The starting design is an antibody Fv that sits against a mostly helical surface of a rhodanese domain-containing protein from Gammaproteobacteria. Every structure and binding outcome described here is a computed prediction, not a measurement.

Target: MLIIDVRTPEEFSAGHLKGAILIEYQNILEEIENYIDSKDAPIGLYCAAGIRSEFATQALLHHGYHQAVNLGSFTDLWQQYPQLRDESQ

Starting design: VH: EVQLVQSGAEVKKPGESLKISCKGSGYTFTDYWIGWVRQMPGKGLEWMGLIDPDQSMIEYSPSFQGQVTISADKSITTAYLQWSSLKASDTAMYYCARVMNKDSVVFDSWGQGTLVTVSS VL: DIVMTQTPLSSPVTLGQPASISCRSSQSVRDSEDTSLLSWLQQRPGQPPRLLIYEASNRYSGVPDRFSGSGAGTDFTLKISRVEAEDVGVYYCMQGKKSPYTFGGGTKVEIK

This is the structural model for those sequences.
């Protein structure tokens, strides 16, 4: 699954999930093709609270990315999945 | 002062199209999301969808997906709600409202409402 | 979907007396910072809704201090300490945590 952080660059640099790529939610349709070859690719999106990532998930779904899913909040994912923690910050 | 001014009341027949407007002023329009809320006669409030007018990112409530179109024109600080084919069950008051911040949906300013009446 | 349930449906109150409105959510409306993403709206007769309280207990600008909100997680209360004639209307709770964003069914406050 490709994990996309849809927060701001400032939020991302302050701490993000391991292996996540940054695409601000407004830019999701413009930039997603730089990272995937197929609209069938599994995509998980997160932000601070899950609200920006809901916008982005809906945009992807409407544009044929049928495996896009909103993962919700960065803090919840950080706490729930130790293997995704990047503590270099 | 933050203001949201909506277009006037509409009387329509089933099958007609309609586009109603919500003009924002007194703030930077592209910094805030706009939501649309329906209130059927004598009933409560229903969230219809949200728009980020900066890039026209739209989220619909599942109940309204495919039933209405939400849009915005940021050059004139205006959001829109439109139907391609009205039904009698679309008779309601429609409000636009501004979302306070981007990590929760809190409607801090409301338009005056647009009454839409659809009858044969 | 998070279902918002308000009680009572109607609250007739004597002028100058307190009113208390309950709102319960079917799921926690807490965010990851432990903030409850619940707001309270007032709709006076013939008027649009107006924000009173956000984040369960924060009074919005220009709202009189007789309005107070309390609660967390799933159980919330709006209190009007001394009801005035202008407080007549319908009060709604709303969760802003998770799409679809949902309102309570409303509580009508009226003077008896």
């Amino acid at each position: 699954m490709l994990i996309i952080d849809v927060r701001t660059p400032e939020e991302f640099s302050a701490g993000h999930l391991k292996g996540a790529i940054l695409i601000e939610y407004q830019n999701i349709l413009e930039e997603i093709e730089n990272y995937i070859d197929s609209k069938d690719a599994p995509i998980g999106l997160y932000c601070a609270a899950g609200i920006r990532s809901e916008f982005a998930t809906q945009a992807l779904l409407h544009h044929g990315y049928h495996q896009a899913v909103n993962l919700g909040s960065f803090t919840d994912l950080w706490q729930q999945y130790p293997q995704l923690r990047d503590e270099s910050q | 002062e933050v203001q949201l001014v909506q277009s006037g009341a509409e009387v329509k027949k089933p099958g007609e199209s309609l586009k109603i407007s919500c003009k924002g002023s007194g703030y930077t329009f592209t910094d805030y999301w706009i939501g649309w809320v329906r209130q059927m006669p004598g009933k409560g409030l229903e969230w219809m969808g949200l728009i980020d007018p900066d890039q026209s990112m739209i989220e619909y409530s599942p109940s309204f997906q495919g039933q209405v179109t939400i849009s915005a024109d940021k050059s004139i600080t205006t959001a829109y709600l439109q139907w391609s084919s009205l039904k009698a069950s679309d008779t309601a008051m429609y409000y636009c409202a501004r979302v306070m911040n981007k990590d929760s949906v809190v409607f801090d300013s409301w338009g005056q409402g647009t009454l839409v009446t659809v009858s044969s | 979907d998070i279902v918002m349930t308000q009680t009572p449906l109607s609250s007739p109150v004597t002028l100058g007396q307190p009113a208390s409105i309950s709102c319960r959510s079917s799921q926690s409306v807490r965010d990851s910072e432990d903030t409850s993403l619940l707001s309270w709206l007032q709709q006076r007769p013939g008027q649009p809704p107006r924000l009173l309280i956000y984040e369960a207990s924060n009074r919005y600008s220009g709202v009189p201090d007789r309005f107070s909100g309390s609660g967390a997680g799933t159980d919330f209360t709006l209190k009007i300490s001394r009801v005035e004639a202008e407080d007549v209307g319908v009060y709604y709770c709303m969760q802003g945590k998770k799409s679809p964003y949902t309102f309570g069914g409303g509580t009508k406050v009226e003077i008896k």

Numbering is sequential along each chain. Heavy-chain Trp33, Leu50 and Met57 gather around target Phe55, while heavy-chain Trp33 and Asp52 hydrogen-bond to target Tyr25. Heavy-chain Glu59 lies against target Glu54, Phe55 and Gln58, and heavy-chain Asp103 forms a salt bridge with target Arg52. Light-chain Ser32, Ser99 and Tyr101 meet target Thr75, Glu54 and Ile51, respectively.

Each candidate is built on and compared with the reference, the best design so far.

## Candidate 1

Would changing heavy-chain leucine 50 to valine and aspartate 52 to tryptophan make predicted binding better or worse?

Result: Far worse. No reliable pose emerges. Shortening a side chain against target Phe55 and putting a bulky ring in place of target Tyr25's hydrogen-bond partner could each be responsible.

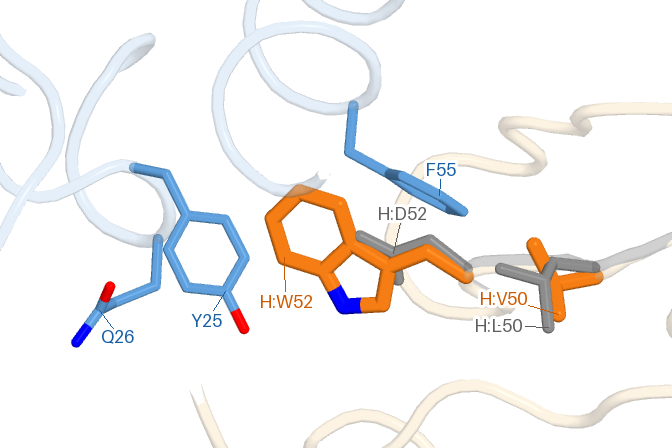
Heavy-chain leucine 50 to valine and aspartate 52 to tryptophan, with the old binder overlaid on the new pose, old side chains gray, new ones orange, and target Tyr25, Gln26 and Phe55 blue. The close-ups each come from a single predicted structure, whose polar contacts are dashed; a bond that most other predictions lack is treated as absent in the text.

## Candidate 2

How does changing heavy-chain methionine 57 to asparagine and isoleucine 58 to tyrosine alter the modelled interaction?

Result: It is diminished. Heavy-chain Asn57 keeps target Gln26 but loses Tyr25 and Phe55, while position 58 stays marginal. Lost packing against the rings is a plausible cause, though the changes are not separated.

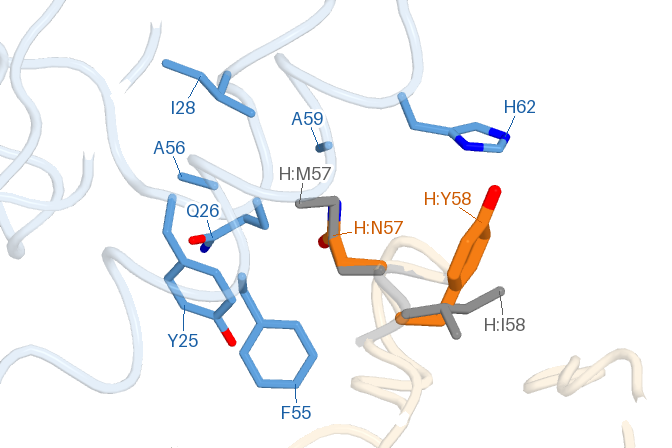
Heavy-chain methionine 57 to asparagine and isoleucine 58 to tyrosine, near target Tyr25, Gln26 and Phe55.

## Candidate 3

Does heavy-chain serine 104 to isoleucine compromise predicted binding?

Result: Yes, it does. Either residue only grazes target Ile51, so the cost may be indirect: heavy-chain Trp33 stops packing against target Tyr25, and heavy-chain Gln65 loses its hydrogen bond to target His62.

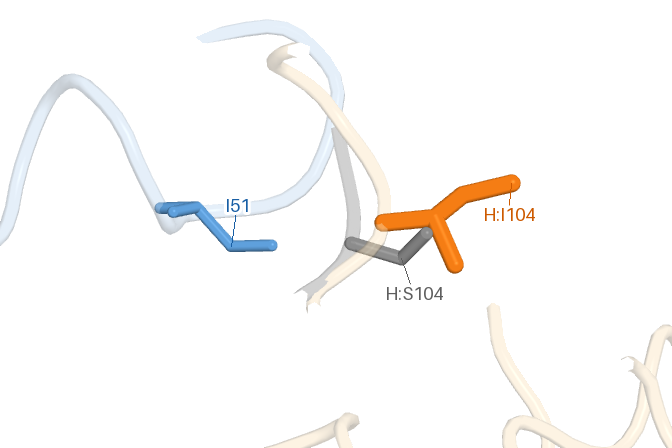
Heavy-chain serine 104 to isoleucine, beside target Ile51.

## Candidate 4

Does light-chain serine 32 to isoleucine do anything to computed binding?

Result: Yes, it weakens it greatly. The serine hydrogen-bonds to target Ser73, which isoleucine's nonpolar side chain cannot do. The new pose is too uncertain to confirm that explanation.

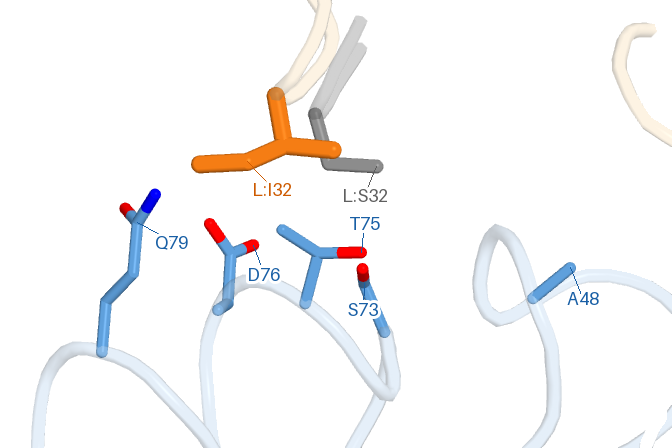
Light-chain serine 32 to isoleucine, near target Ser73 and Thr75.

## Candidate 5

Is light-chain serine 32 to tyrosine, with light-chain glycine 96 to isoleucine, deleterious to predicted binding?

Result: Yes, deleterious. Light-chain Tyr32 still rests on target Thr75 but loses the bond to Ser73, and light-chain Ile96 lacks glycine's faint contact with target Ile51. Either change may be at fault. A backbone hydrogen bond gained between heavy-chain Tyr60 and target Gln58 does not compensate.

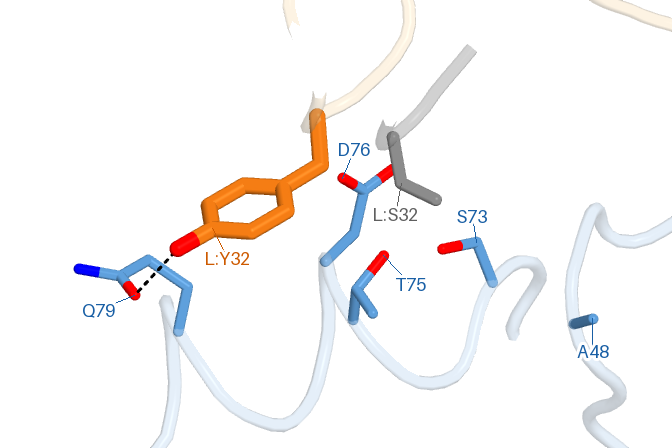
Light-chain serine 32 to tyrosine, near target Ser73 and Thr75.

## Candidate 6

Would heavy-chain aspartate 103 to glutamate make expected binding better or worse?

Result: Worse. The salt bridge to target Arg52 survives, but the longer side chain brings its negative charge near target Glu11, probably adding repulsion.

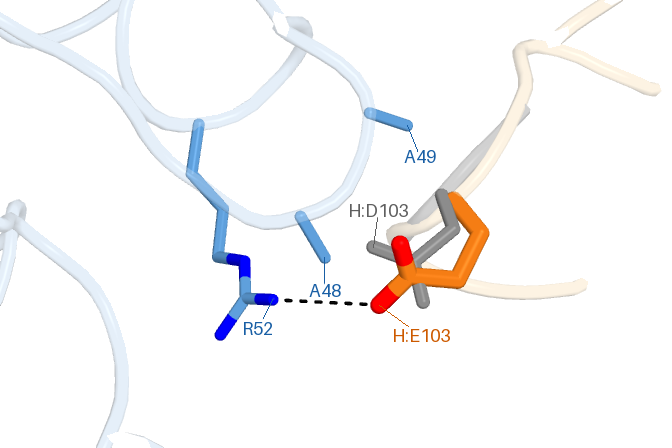
Heavy-chain aspartate 103 to glutamate, near target Ala49 and Arg52.

## Candidate 7

How does heavy-chain glutamate 59 to valine alter the predicted interaction?

Result: It is enhanced, and this becomes the reference. Valine keeps contact with target Glu54 and Phe55 while removing a negative charge beside Glu54, which likely relieves repulsion. Heavy-chain Asp52 also gains contact with target Phe55, although heavy-chain Gln65 loses its bond to target His62.

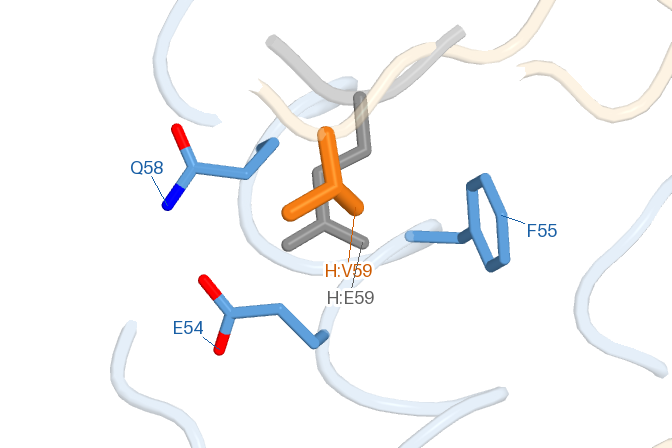
Heavy-chain glutamate 59 to valine, near target Glu54, Phe55 and Gln58.

## Candidate 8

Does heavy-chain methionine 100 to leucine compromise modelled binding?

Result: No, it roughly matches the reference. Neither residue has a lasting contact with the target, and the change is not kept.

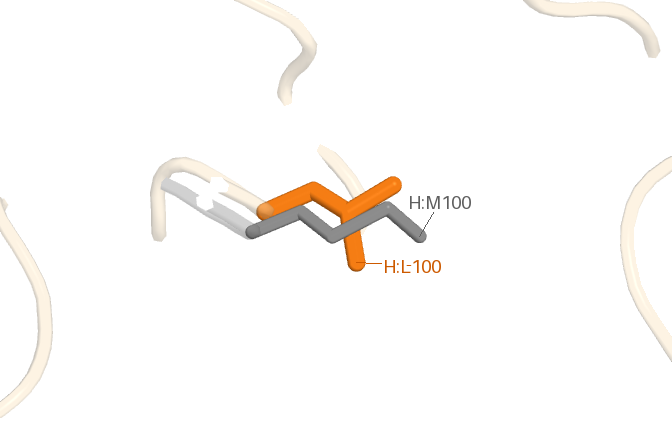
Heavy-chain methionine 100 to leucine, with no target residue close enough to draw.

## Candidate 9

Does heavy-chain glutamine 55 to aspartate affect predicted binding at all?

Result: Yes, it weakens it sharply. Both residues touch target Gln26. Elsewhere, heavy-chain Asp103 loses its salt bridge, while heavy-chain Val59 and Tyr60 gain contact with target Gln58. These shifts do not clearly explain so large a drop; partly burying a new charge may contribute.

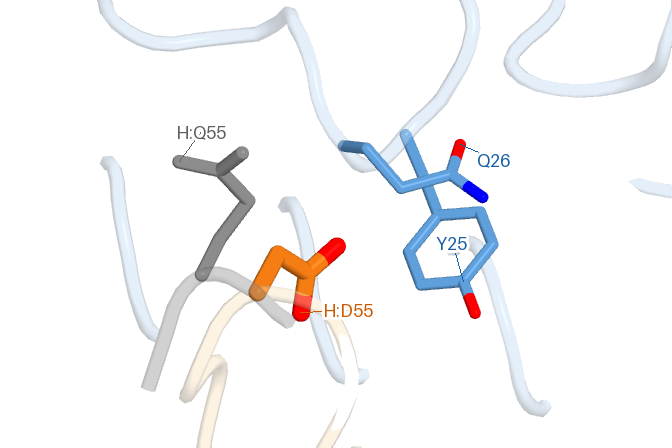
Heavy-chain glutamine 55 to aspartate, near target Tyr25 and Gln26.

## Candidate 10

Is heavy-chain tryptophan 33 to tyrosine, with light-chain glutamate 33 to glutamine, deleterious to computed binding?

Result: No, it is advantageous, and both changes join the reference. Heavy-chain Tyr33 keeps target Ile51 and Phe55 but gives up Tyr25 and Arg52, and heavy-chain Asp103 loses its salt bridge. In exchange, heavy-chain Gln55 reaches target Tyr25, while target Gln58 gains packing from heavy-chain Val59 and a backbone hydrogen bond from heavy-chain Tyr60.

Light-chain Gln33 sheds a charge and a glancing contact with target Thr75. The smaller heavy-chain ring may let the binder settle differently, but neither change can be credited alone.

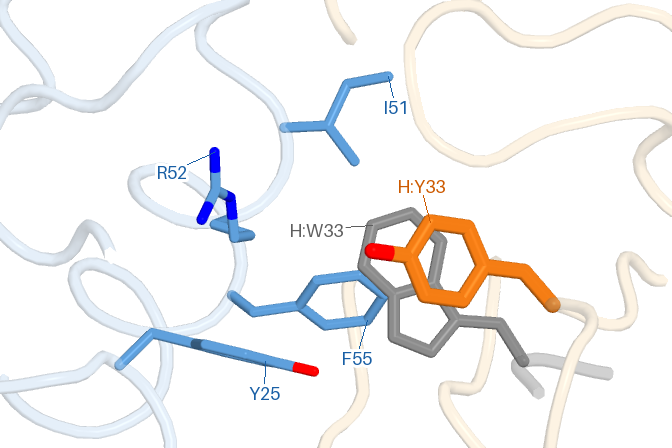
Heavy-chain tryptophan 33 to tyrosine, among target Tyr25, Ile51, Arg52 and Phe55.

## Candidate 11

Would heavy-chain lysine 102 to arginine make predicted binding better or worse?

Result: Neither, so the reference stands. Arginine keeps the charge and merely brushes target Tyr25 as well as Ile51. A new contact between heavy-chain Asp103 and target Ala49 brings no evident benefit.

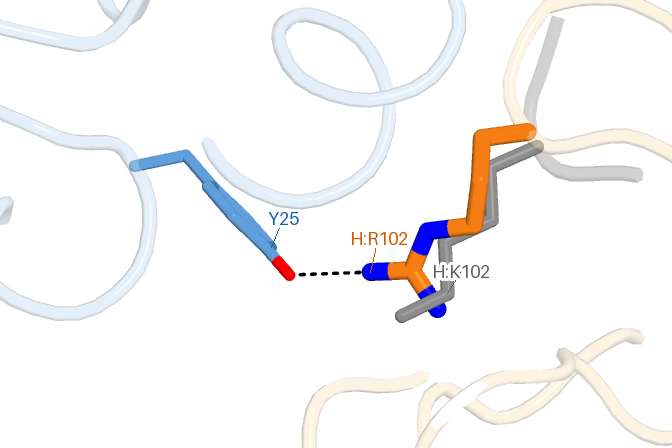
Heavy-chain lysine 102 to arginine, near target Tyr25.

## Candidate 12

How does changing heavy-chain methionine 57 to valine and isoleucine 58 to asparagine alter the modelled interaction?

Result: It is greatly diminished. Heavy-chain Val57 touches target Tyr25 and Phe55 but misses Gln26, and heavy-chain Asn58 loses a faint contact with target Gln58. Valine may be too short, though losing the hydrophobic isoleucine could also unsettle the loop.

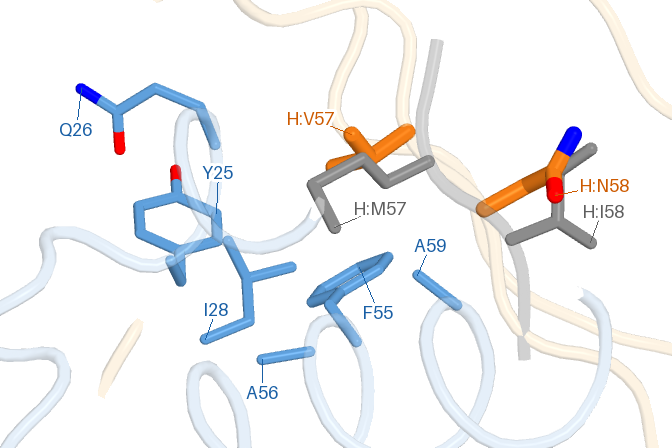
Heavy-chain methionine 57 to valine and isoleucine 58 to asparagine, near target Tyr25, Gln26 and Phe55.

## Candidate 13

Does changing both heavy-chain tyrosine 33 and methionine 57 to phenylalanine compromise predicted binding?

Result: Yes, it does. Heavy-chain Phe33 loses target Ile51, while heavy-chain Phe57 trades target Gln26 for Ile28, Leu29 and Ala59. The salt bridge to target Arg52 returns, but the contacts gained in candidate 10 with target Tyr25 and Gln58 disappear. The new hydrophobic contacts seem to come at the expense of the surrounding fit.

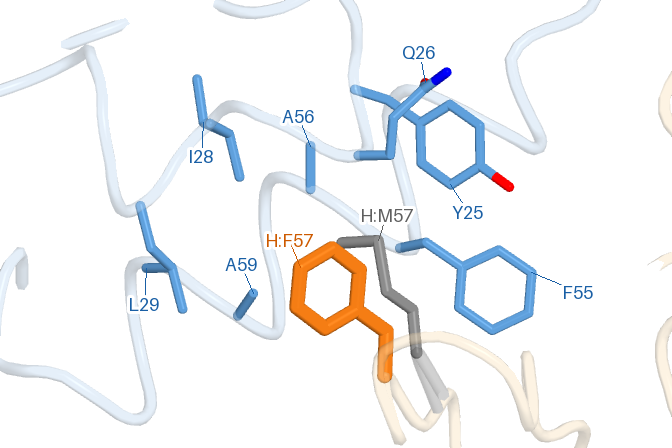
Heavy-chain methionine 57 to phenylalanine, near target Tyr25, Ile28, Leu29, Phe55 and Ala59.

## Candidate 14

Does changing heavy-chain methionine 57 to phenylalanine and valine 59 to glutamate do anything to expected binding?

Result: Yes, it weakens it severely. There is no dependable pose to inspect. Restoring the negative charge near target Glu54 and placing a rigid ring by target Phe55 may both hurt.

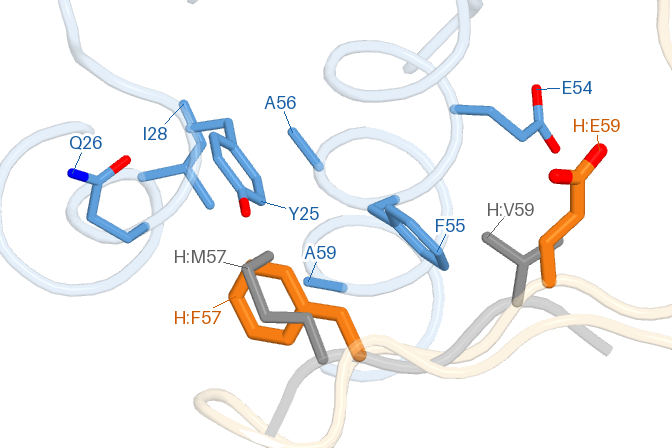
Heavy-chain methionine 57 to phenylalanine and valine 59 to glutamate, near target Tyr25, Glu54 and Phe55.

## Candidate 15

Is heavy-chain glutamine 55 to tyrosine deleterious to predicted binding?

Result: No, it is advantageous and is carried forward. The partners remain target Tyr25 and Gln26, so the gain may reflect a broad aromatic ring covering them better than an amide does.

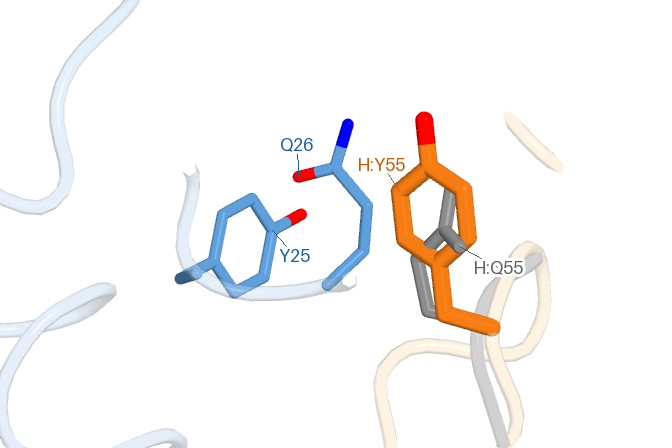
Heavy-chain glutamine 55 to tyrosine, near target Tyr25 and Gln26.

## Candidate 16

Would heavy-chain tyrosine 55 to serine make computed binding better or worse?

Result: Worse. Serine keeps target Gln26 but no longer reaches Tyr25, suggesting that a hydroxyl without the ring is not enough.

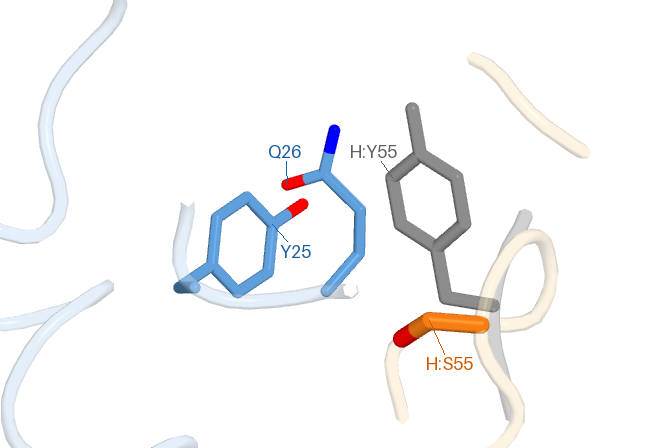
Heavy-chain tyrosine 55 to serine, near target Tyr25 and Gln26.

## Candidate 17

How does heavy-chain methionine 57 to asparagine, on its own, alter the predicted interaction?

Result: It is greatly diminished. This time asparagine retains target Tyr25 and Phe55 and loses Gln26. A short polar amide probably serves those rings poorly compared with methionine's long nonpolar chain.

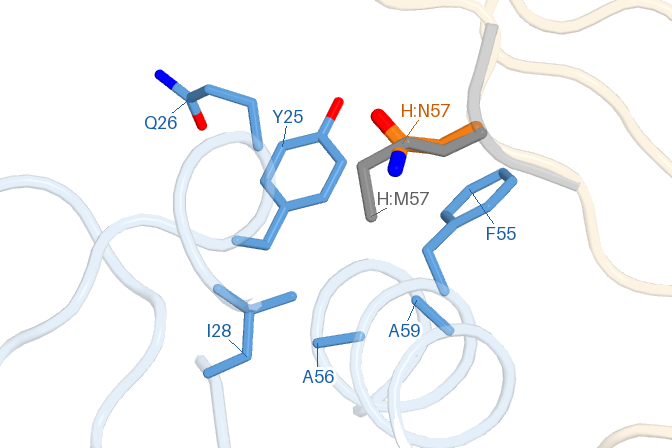
Heavy-chain methionine 57 to asparagine, near target Tyr25, Gln26 and Phe55.

## Candidate 18

Does heavy-chain methionine 57 to phenylalanine alone compromise modelled binding?

Result: Yes, severely. Phenylalanine keeps target Tyr25, Gln26 and Phe55 and adds Ile28, so the contacts do not explain the loss. Flexible methionine may fit a shape that a rigid ring cannot.

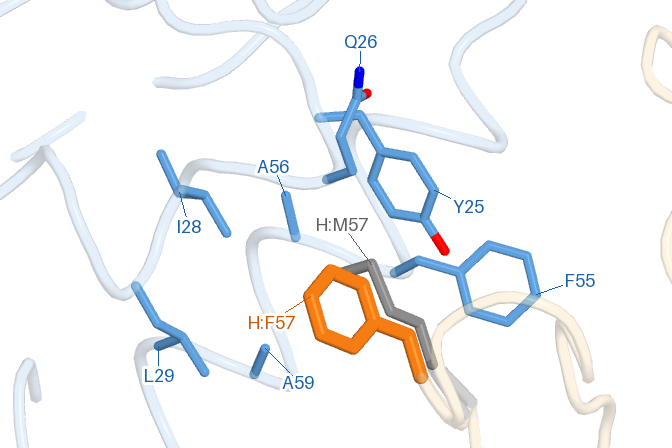
Heavy-chain methionine 57 to phenylalanine, near target Tyr25, Gln26, Ile28 and Phe55.

## What the predictions favor

The best design is candidate 15, which has a confidently modelled interface and is predicted to bind far better than the start. It carries heavy-chain tryptophan 33 to tyrosine, glutamine 55 to tyrosine and glutamate 59 to valine, plus light-chain glutamate 33 to glutamine.

Final design: VH: EVQLVQSGAEVKKPGESLKISCKGSGYTFTDYYIGWVRQMPGKGLEWMGLIDPDYSMIVYSPSFQGQVTISADKSITTAYLQWSSLKASDTAMYYCARVMNKDSVVFDSWGQGTLVTVSS VL: DIVMTQTPLSSPVTLGQPASISCRSSQSVRDSQDTSLLSWLQQRPGQPPRLLIYEASNRYSGVPDRFSGSGAGTDFTLKISRVEAEDVGVYYCMQGKKSPYTFGGGTKVEIK

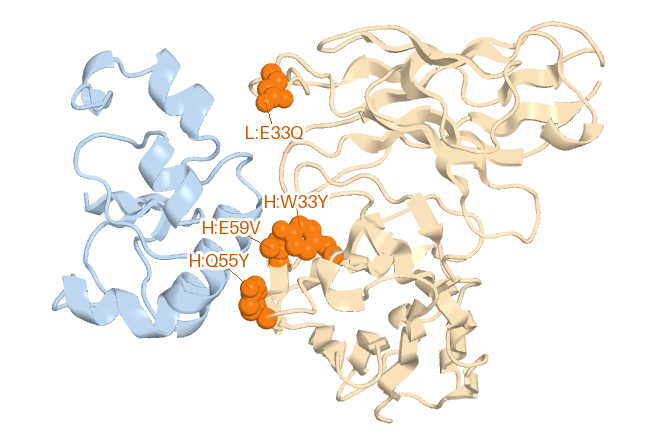
The final complex, with the target pale blue, the binder pale orange and side chains that differ from the start as orange spheres.

The predictions favor a heavy-chain surface fitted around target Tyr25, Gln26 and Phe55. On that chain they prefer an aromatic tyrosine at 55, a flexible methionine at 57 and an uncharged valine at 59, beside target Glu54. Heavy-chain Tyr33, against target Ile51 and Phe55, is favored together with light-chain Gln33. Heavy-chain Leu50 and Asp52, tested only as a pair, appear worth keeping, as does the small polar light-chain Ser32.

They disfavor aspartate or serine at heavy-chain 55, shorter or aromatic replacements at heavy-chain 57, and added bulk at light-chain 32 or heavy-chain 104. They also argue against glutamate at heavy-chain 59 or 103, where it approaches the target's own negative charges.